Scientist: This site is mostly helical, with small alanines and greasy leucine and methionine side chains lying among charged glutamates and arginines. How does a nanobody cover the nonpolar parts without stranding those charges away from water or a partner? The target is an ANR family transcriptional regulator from Yersinia intermedia.

Target sequence: MLKPVPEPRQESRQGSYPRMAALAAMQEQKGAWSEAAALWEHCAEIARLPQNLGWARCRADFCRRKYDLLTGRISV

Starting nanobody: EVQLVESGGGVVQPGGSLRLSCAASGSTPSNNLMAWYRQAPGKQRELVALIFSSGLKFSADSVKGRFTISRVNAKDTVYLQMNSLRPEDTALYYCYMIEPLVGGFGKYWGQGTLVTVSS

Modelled complex:
Amino acid sequence: MLKPVPEPRQESRQGSYPRMAALAAMQEQKGAWSEAAALWEHCAEIARLPQNLGWARCRADFCRRKYDLLTGRISV
Amino acid sequence: EVQLVESGGGVVQPGGSLRLSCAASGSTPSNNLMAWYRQAPGKQRELVALIFSSGLKFSADSVKGRFTISRVNAKDTVYLQMNSLRPEDTALYYCYMIEPLVGGFGKYWGQGTLVTVSS
């Protein structure tokens, strides 16, 4: 049984995910790891598509690990 | 442990205004994020607005231009000024905080404050 393909454009028009993900990516590019991790975590909270959820969680984890490494944890 | 207490909800006519507040208690670092979410009956919870202690903020398209998030100098209290309210803004509004911890982030939810917009 194959699900009909939902069109992401409708969800993007209504949701905050694309704008918040762009903001999260911008903070990540700046090296603002704490802000980036929190924003990606919020992206995961609002994601409607499985691909977006998976991506947001992956980026949140990456940014959180960067924050931990750079702010007080020696490589664990 | 951080506790979040919302207030300011109520019943208001369309076009009216309300100001929600959320006070954090407990130890909070200066580098936290606070947000408002809302959940209408039968719908998924959605982000309304967020603000970092740094002043970086974000608002959902559905409320842009009508709602303004702000923080006071203590940085433990956040406000949501809601103007030009519409019936579709009726929801339970939750305060949310995420703060840095060793190895991760603490995430905290308030109990919610009800906003009803009805004619």

Colleague: The structures and outcomes here are all predictions drawn from a modeled interface, not measurements. Numbering runs sequentially along each chain and follows no antibody scheme.

At the start, the binder's CDR2 loop covers target residues from Ser16 to Leu39, while its CDR3 loop meets the region from Ala37 to His42 and reaches toward Arg64 and Arg73. From the binder's framework, Tyr37 hydrogen-bonds to target His42, and Asp61 forms a salt bridge with target Arg19. Each mutant is built on, and compared with, the best design so far, the incumbent.

Scientist: What does F58Y do in CDR2?

Colleague: It ranks about level with the start, which remains the incumbent. Binder Phe58 lies against target Ser16, Arg19, Met20 and Leu23, whereas tyrosine keeps only Met20, and the backbone hydrogen bond from binder Ser59 to target Arg19 disappears. Binder Phe105 gains target Ala60, but other contacts lapse, so the tie has no clear explanation.

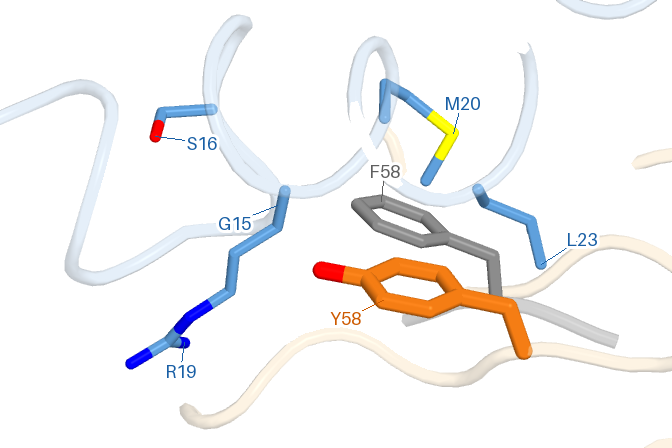
F58Y near target Ser16, Arg19, Met20 and Leu23, with the old side chain gray, the new one orange and target residues blue. The close-ups each come from a single predicted structure, whose polar contacts are dashed; the discussion ignores those that don't recur across predictions.

Scientist: And G104S, in CDR3?

Colleague: The ranking hardly moves, so the incumbent stays. Binder Gly104 only grazes target Arg64, and serine does the same. There appears to be room for a small side chain, but little for it to do.

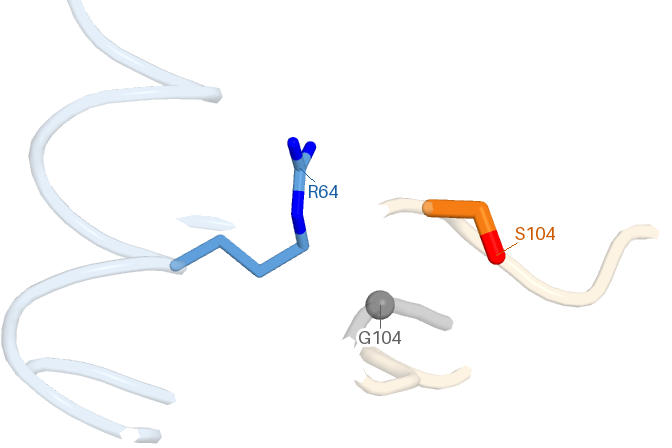
G104S beside target Arg64.

Scientist: How does F105M fare next door?

Colleague: It is computed to be unfavorable. Binder Phe105 rests against target Ala37 and Arg64, and so does methionine, so the contacts alone don't explain the drop. Perhaps a flat, rigid ring covers that surface better than a flexible chain.

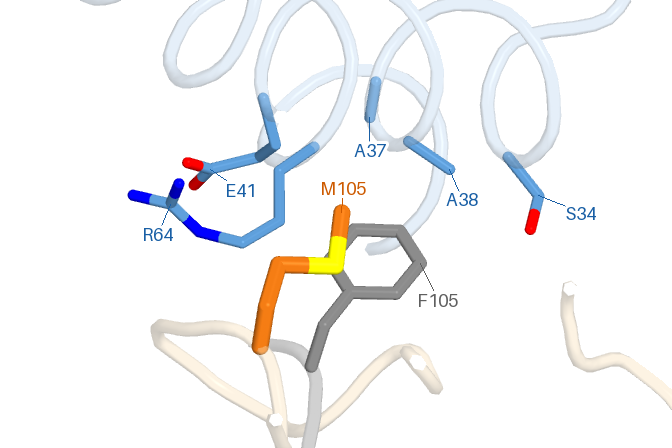
F105M with target Ala37, Ala38, Glu41 and Arg64.

Scientist: What about F105I?

Colleague: This mutant ranks lower. It has no reliably modeled pose, so what becomes of the ring's contacts with target Ala37 and Arg64 is unknown. Isoleucine is hydrophobic too, but it is shorter and branches near the backbone, which may suit this space poorly.

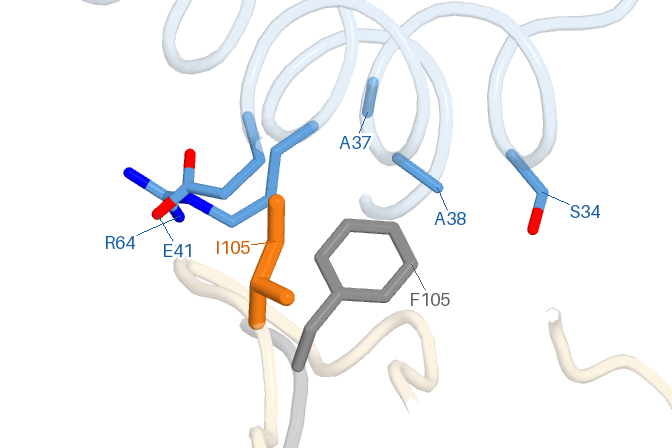
F105I laid onto the earlier design's pose, near target Ala37, Ala38, Glu41 and Arg64.

Scientist: V102Q puts an amide into CDR3. What follows?

Colleague: The substitution is computed to be unfavorable. Binder Val102 sits against Arg73 in a target loop, while glutamine scarcely meets it. Arginine has a hydrocarbon stem beneath its charged tip, and a compact nonpolar group may fit along it better.

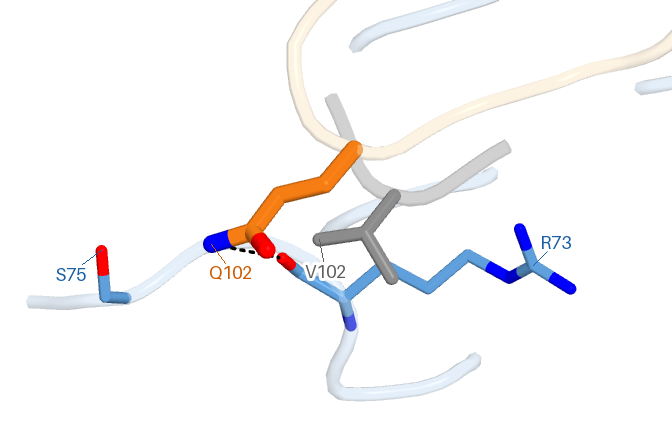
V102Q near target Arg73 and Ser75.

Scientist: What happens with K107A, farther along CDR3?

Colleague: It ranks lower. Binder Lys107 lies along target Glu41 and forms a salt bridge with it, whereas alanine makes no lasting contact. Losing both the reach and the positive charge probably leaves that glutamate less well partnered.

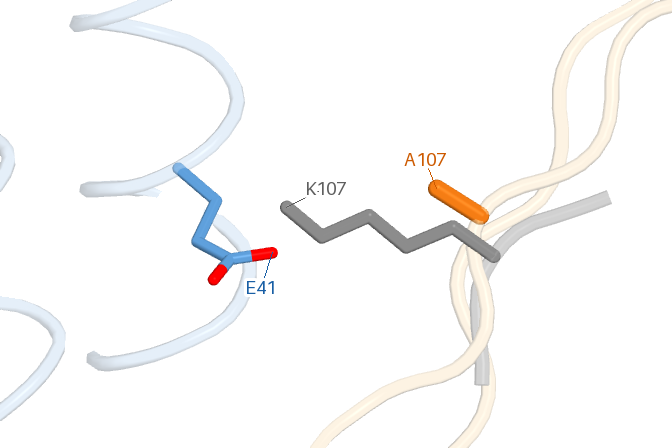
K107A beside target Glu41.

Scientist: And V102D, placing an acid near target Arg73?

Colleague: That is computed to be unfavorable. Aspartate only brushes the arginine that valine leans on, with no salt bridge, and binder Ile98 loses target Glu41. Together with the glutamine result, this suggests that nonpolar contact serves the position better than a polar group.

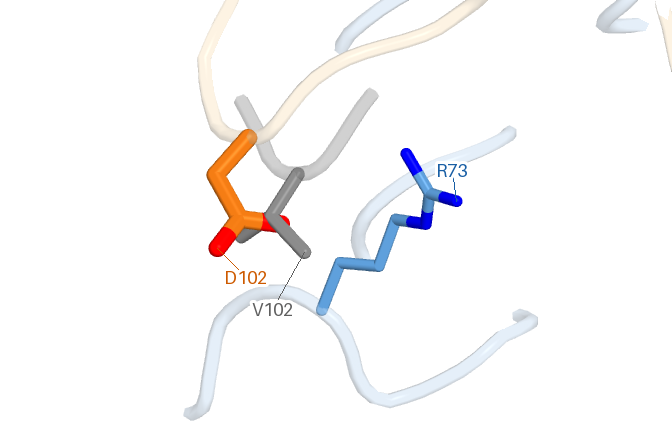
V102D beside target Arg73.

Scientist: I98L just moves a branch point in CDR3. How does it compare?

Colleague: It ranks higher and becomes the incumbent. Binder Ile98 contacts target Glu41, while leucine meets target Ala38 and His42 instead. Binder Phe105 also gains Ala38, though binder Pro100 loses target Tyr67. Branching farther from the backbone may let the same volume settle better against the helix.

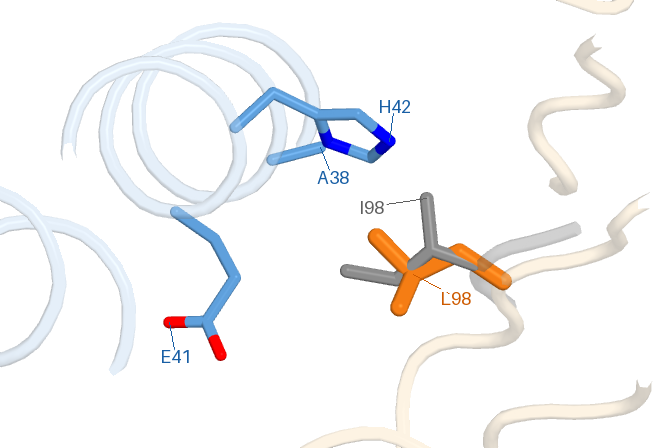
I98L with target Ala38, Glu41 and His42.

Scientist: With Leu98 in the binder, what does F58Y do?

Colleague: Here it ranks lower. Tyrosine keeps target Arg19, Met20 and Leu23 but loses Ser16, and binder Ser59 again loses its backbone hydrogen bond to Arg19. The added hydroxyl seems to unsettle this patch, bringing no gain in either background and a cost in this one.

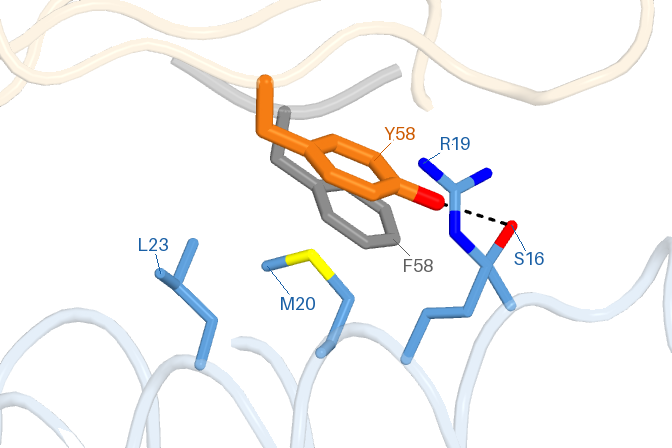
F58Y with target Ser16, Arg19, Met20 and Leu23.

Scientist: How about Y96W, at the base of CDR3?

Colleague: Tryptophan is computed to be unfavorable. Both rings contact target His42, so the cause is not obvious locally. Elsewhere, some packing is gained, but binder Ser54 loses its hydrogen bond to target Glu35. The larger ring may shift how the binder sits.

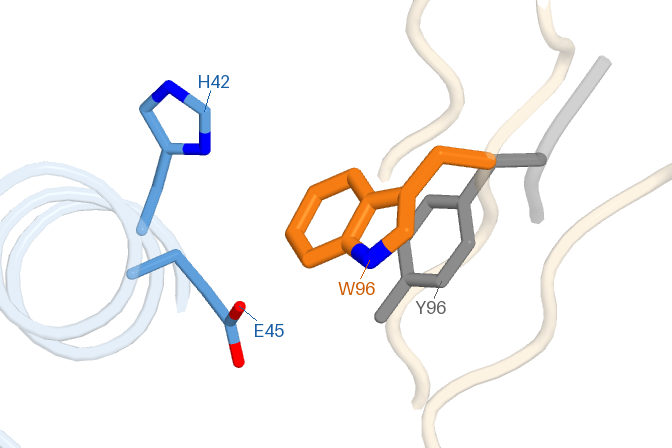
Y96W near target His42 and Glu45.

Scientist: What comes of L56V in CDR2?

Colleague: It is computed to be roughly neutral, and leucine stays. In the incumbent, binder Leu56 touches target Gln27; valine touches both Gln27 and Leu23. Losses elsewhere may offset that, including the hydrogen bond between binder Asn31 and target Ser34.

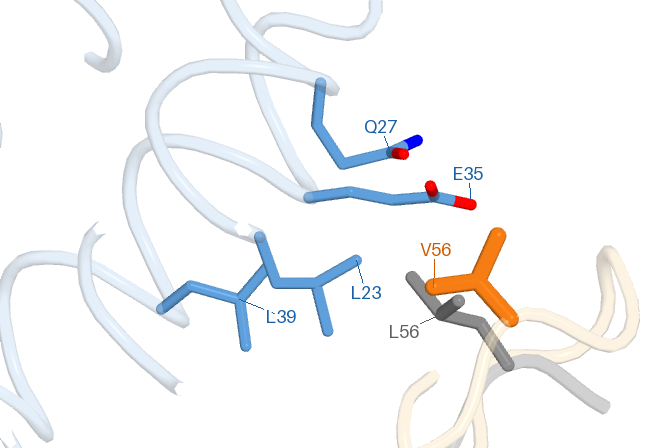
L56V with target Leu23, Gln27, Glu35 and Leu39.

Scientist: And L56Y at the same position?

Colleague: That ranks far lower. No trustworthy pose emerges, so there are no new contacts to compare with leucine's on target Gln27. Since valine is tolerated, a long aromatic side chain may be too bulky, though that is only an inference.

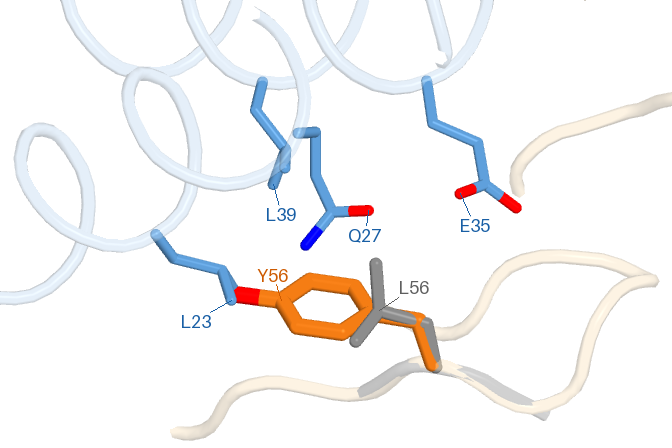
L56Y laid onto the earlier design's pose, near target Leu23, Gln27, Glu35 and Leu39.

Scientist: G104E adds a negative charge to CDR3. What is the result?

Colleague: It ranks about the same and is not carried forward. Glycine's faint contact with target Arg64 gives way to a glutamate with no steady partner. The loop's contacts rearrange: binder Pro100 and Leu101 gain target Ala38 and Tyr67, respectively, while binder Val102 loses target Arg73 and binder Phe105 loses target Ala37 and Ala38. These changes may cancel.

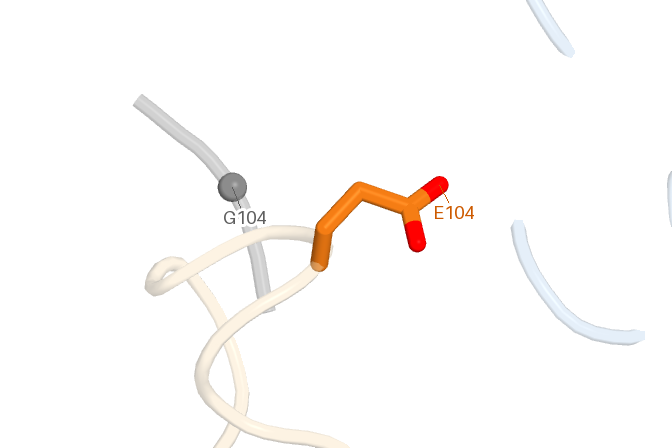
G104E with the old binder laid onto the new pose and no target residue near enough to draw.

Scientist: What about G104A?

Colleague: Alanine is computed to be neutral, leaving the incumbent in place. Like glycine, it just skims target Arg64, and no other contact changes. The side chain here seems to contribute little to the interface.

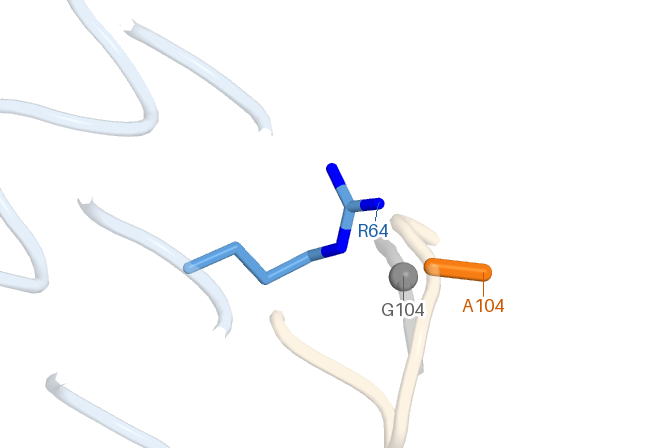
G104A beside target Arg64.

Scientist: How does L50Y do in CDR2?

Colleague: It is computed to be strongly unfavorable. Binder Leu50 nestles against target Leu39 and His42, and the tyrosine mutant cannot be placed with confidence. A plausible reading is that this central spot has no room for a larger ring with a polar tip.

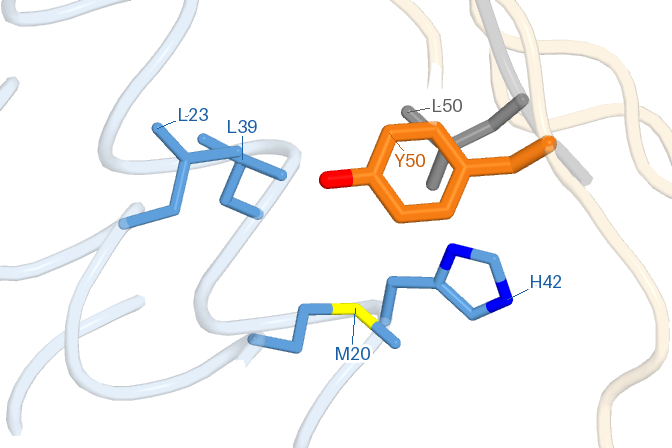
L50Y with target Met20, Leu23, Leu39 and His42.

Scientist: And F58L, exchanging a ring for a branched chain?

Colleague: The mutant ranks far lower. Where binder Phe58 spans target Ser16, Arg19, Met20 and Leu23, leucine reaches only Arg19. Binder Leu50 picks up Met20, apparently without making up the loss. Since tyrosine costs less, the breadth of an aromatic ring seems to matter across these helical turns.

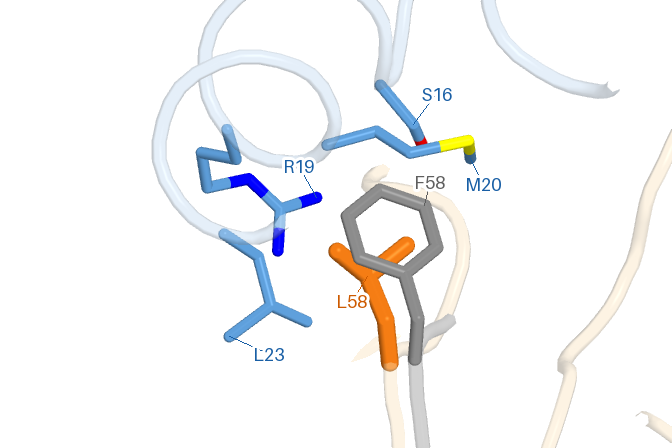
F58L with target Ser16, Arg19, Met20 and Leu23.

Scientist: F52L makes the same exchange elsewhere in CDR2. How does it fare?

Colleague: This one is computed to be favorable, and it joins I98L in the incumbent. Binder Phe52 touches target Glu35, Ala38 and Leu39, and leucine gives up only Ala38. Meanwhile, binder Leu33, Leu50 and Leu98 gain target Ala38, Met20 and Glu41, respectively, although binder Asn31 loses its hydrogen bond to target Ser34. The smaller side chain may let its neighbors draw closer.

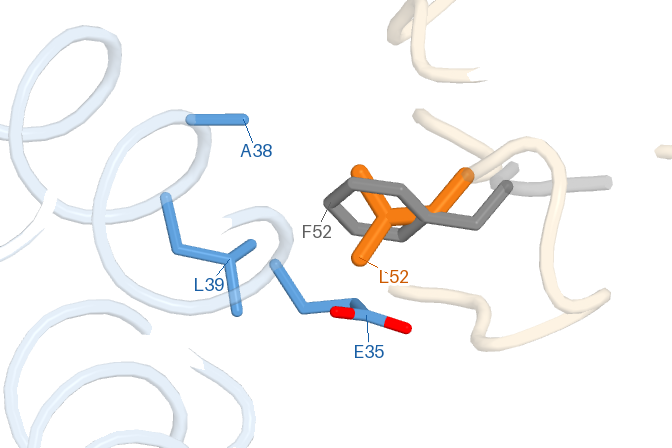
F52L with target Glu35, Ala38 and Leu39.

Scientist: What does F105M do in that background?

Colleague: It ranks lower. Binder Phe105 now contacts target Ala37, Glu41 and Arg64, and methionine lets go of Arg64. Methionine also falls short in the starting design, where it keeps that contact, so the ring's shape is the likelier common reason.

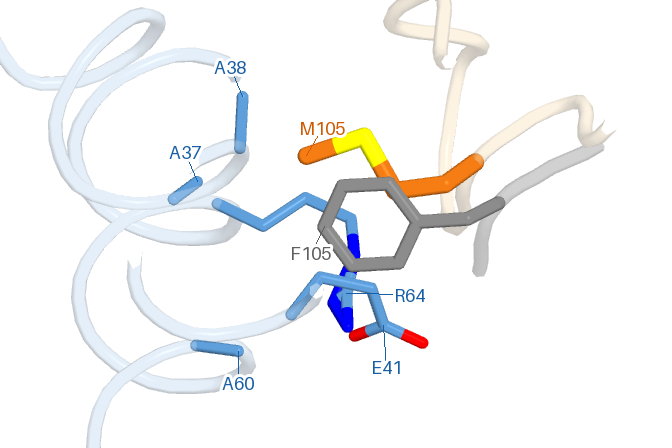
F105M with target Ala37, Glu41, Ala60 and Arg64.

Scientist: And P100V, in CDR3?

Colleague: Valine ranks higher and is kept. In the incumbent, binder Pro100 has only a glancing contact with target Arg73. Valine instead rests on target Ala38, and binder Phe105 gains target Ala60. Removing proline's backbone constraint may help the loop settle, or the new nonpolar contact may be enough; the substitution does both at once.

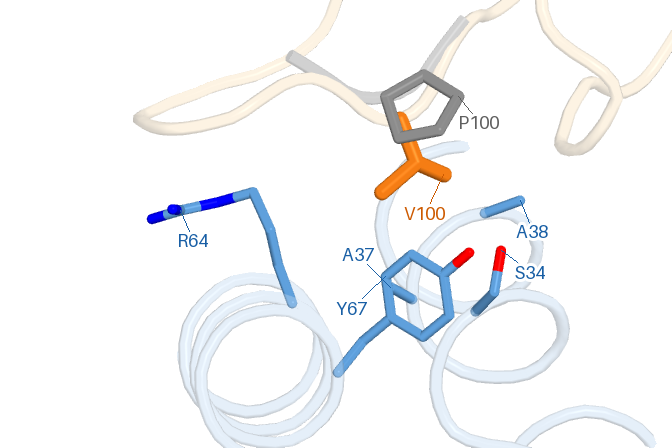
P100V with target Ser34, Ala37, Ala38, Arg64 and Tyr67.

Scientist: Which design comes out best overall?

Colleague: The one carrying F52L+I98L+P100V. It ranks far higher than the start and its interface is predicted with confidence, though whether it really binds is unknown.

Final nanobody: EVQLVESGGGVVQPGGSLRLSCAASGSTPSNNLMAWYRQAPGKQRELVALILSSGLKFSADSVKGRFTISRVNAKDTVYLQMNSLRPEDTALYYCYMLEVLVGGFGKYWGQGTLVTVSS

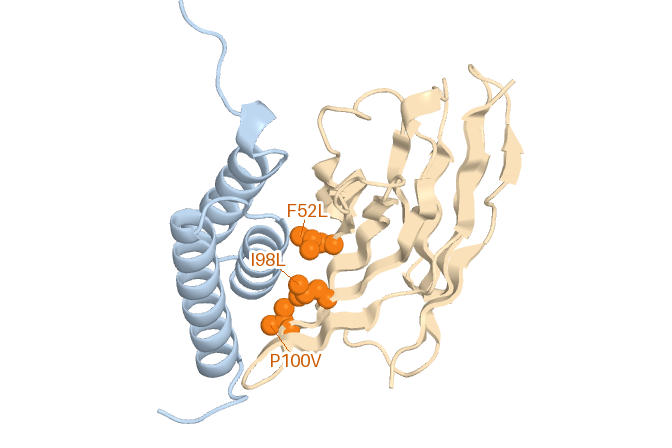
The whole final complex, with the target pale blue, the binder pale orange and the F52L+I98L+P100V side chains as orange spheres.

Scientist: So what does this target want from a binder?

Colleague: The predictions favor medium-sized aliphatic side chains along the target helix bearing Ala38, Leu39 and His42, supplied by binder Leu50, Leu52, Leu98 and Val100. On either side they favor phenylalanine, with binder Phe58 across target Ser16, Arg19, Met20 and Leu23, and binder Phe105 against target Ala37, Glu41, Ala60 and Arg64. Shape seems to count as much as greasiness, since replacing phenylalanine with leucine helps at binder position 52 and hurts badly at 58.

They also favor keeping binder Lys107, which pairs with target Glu41 and Glu45 in the final model. Binder Asp61 pairs with target Arg19, and binder Tyr37, Ser54 and Tyr96 hydrogen-bond to target His42, Glu35 and Glu45, respectively, though no mutant isolates those bonds.

The predictions argue against tyrosine at binder positions 50 and 56, tryptophan at 96, and giving up phenylalanine at 58 or 105. Nor does a nearby target arginine make an acid useful. Binder position 104 is indifferent to glutamate, serine and alanine, and at position 102 the predictions favor a compact valine over either aspartate or glutamine.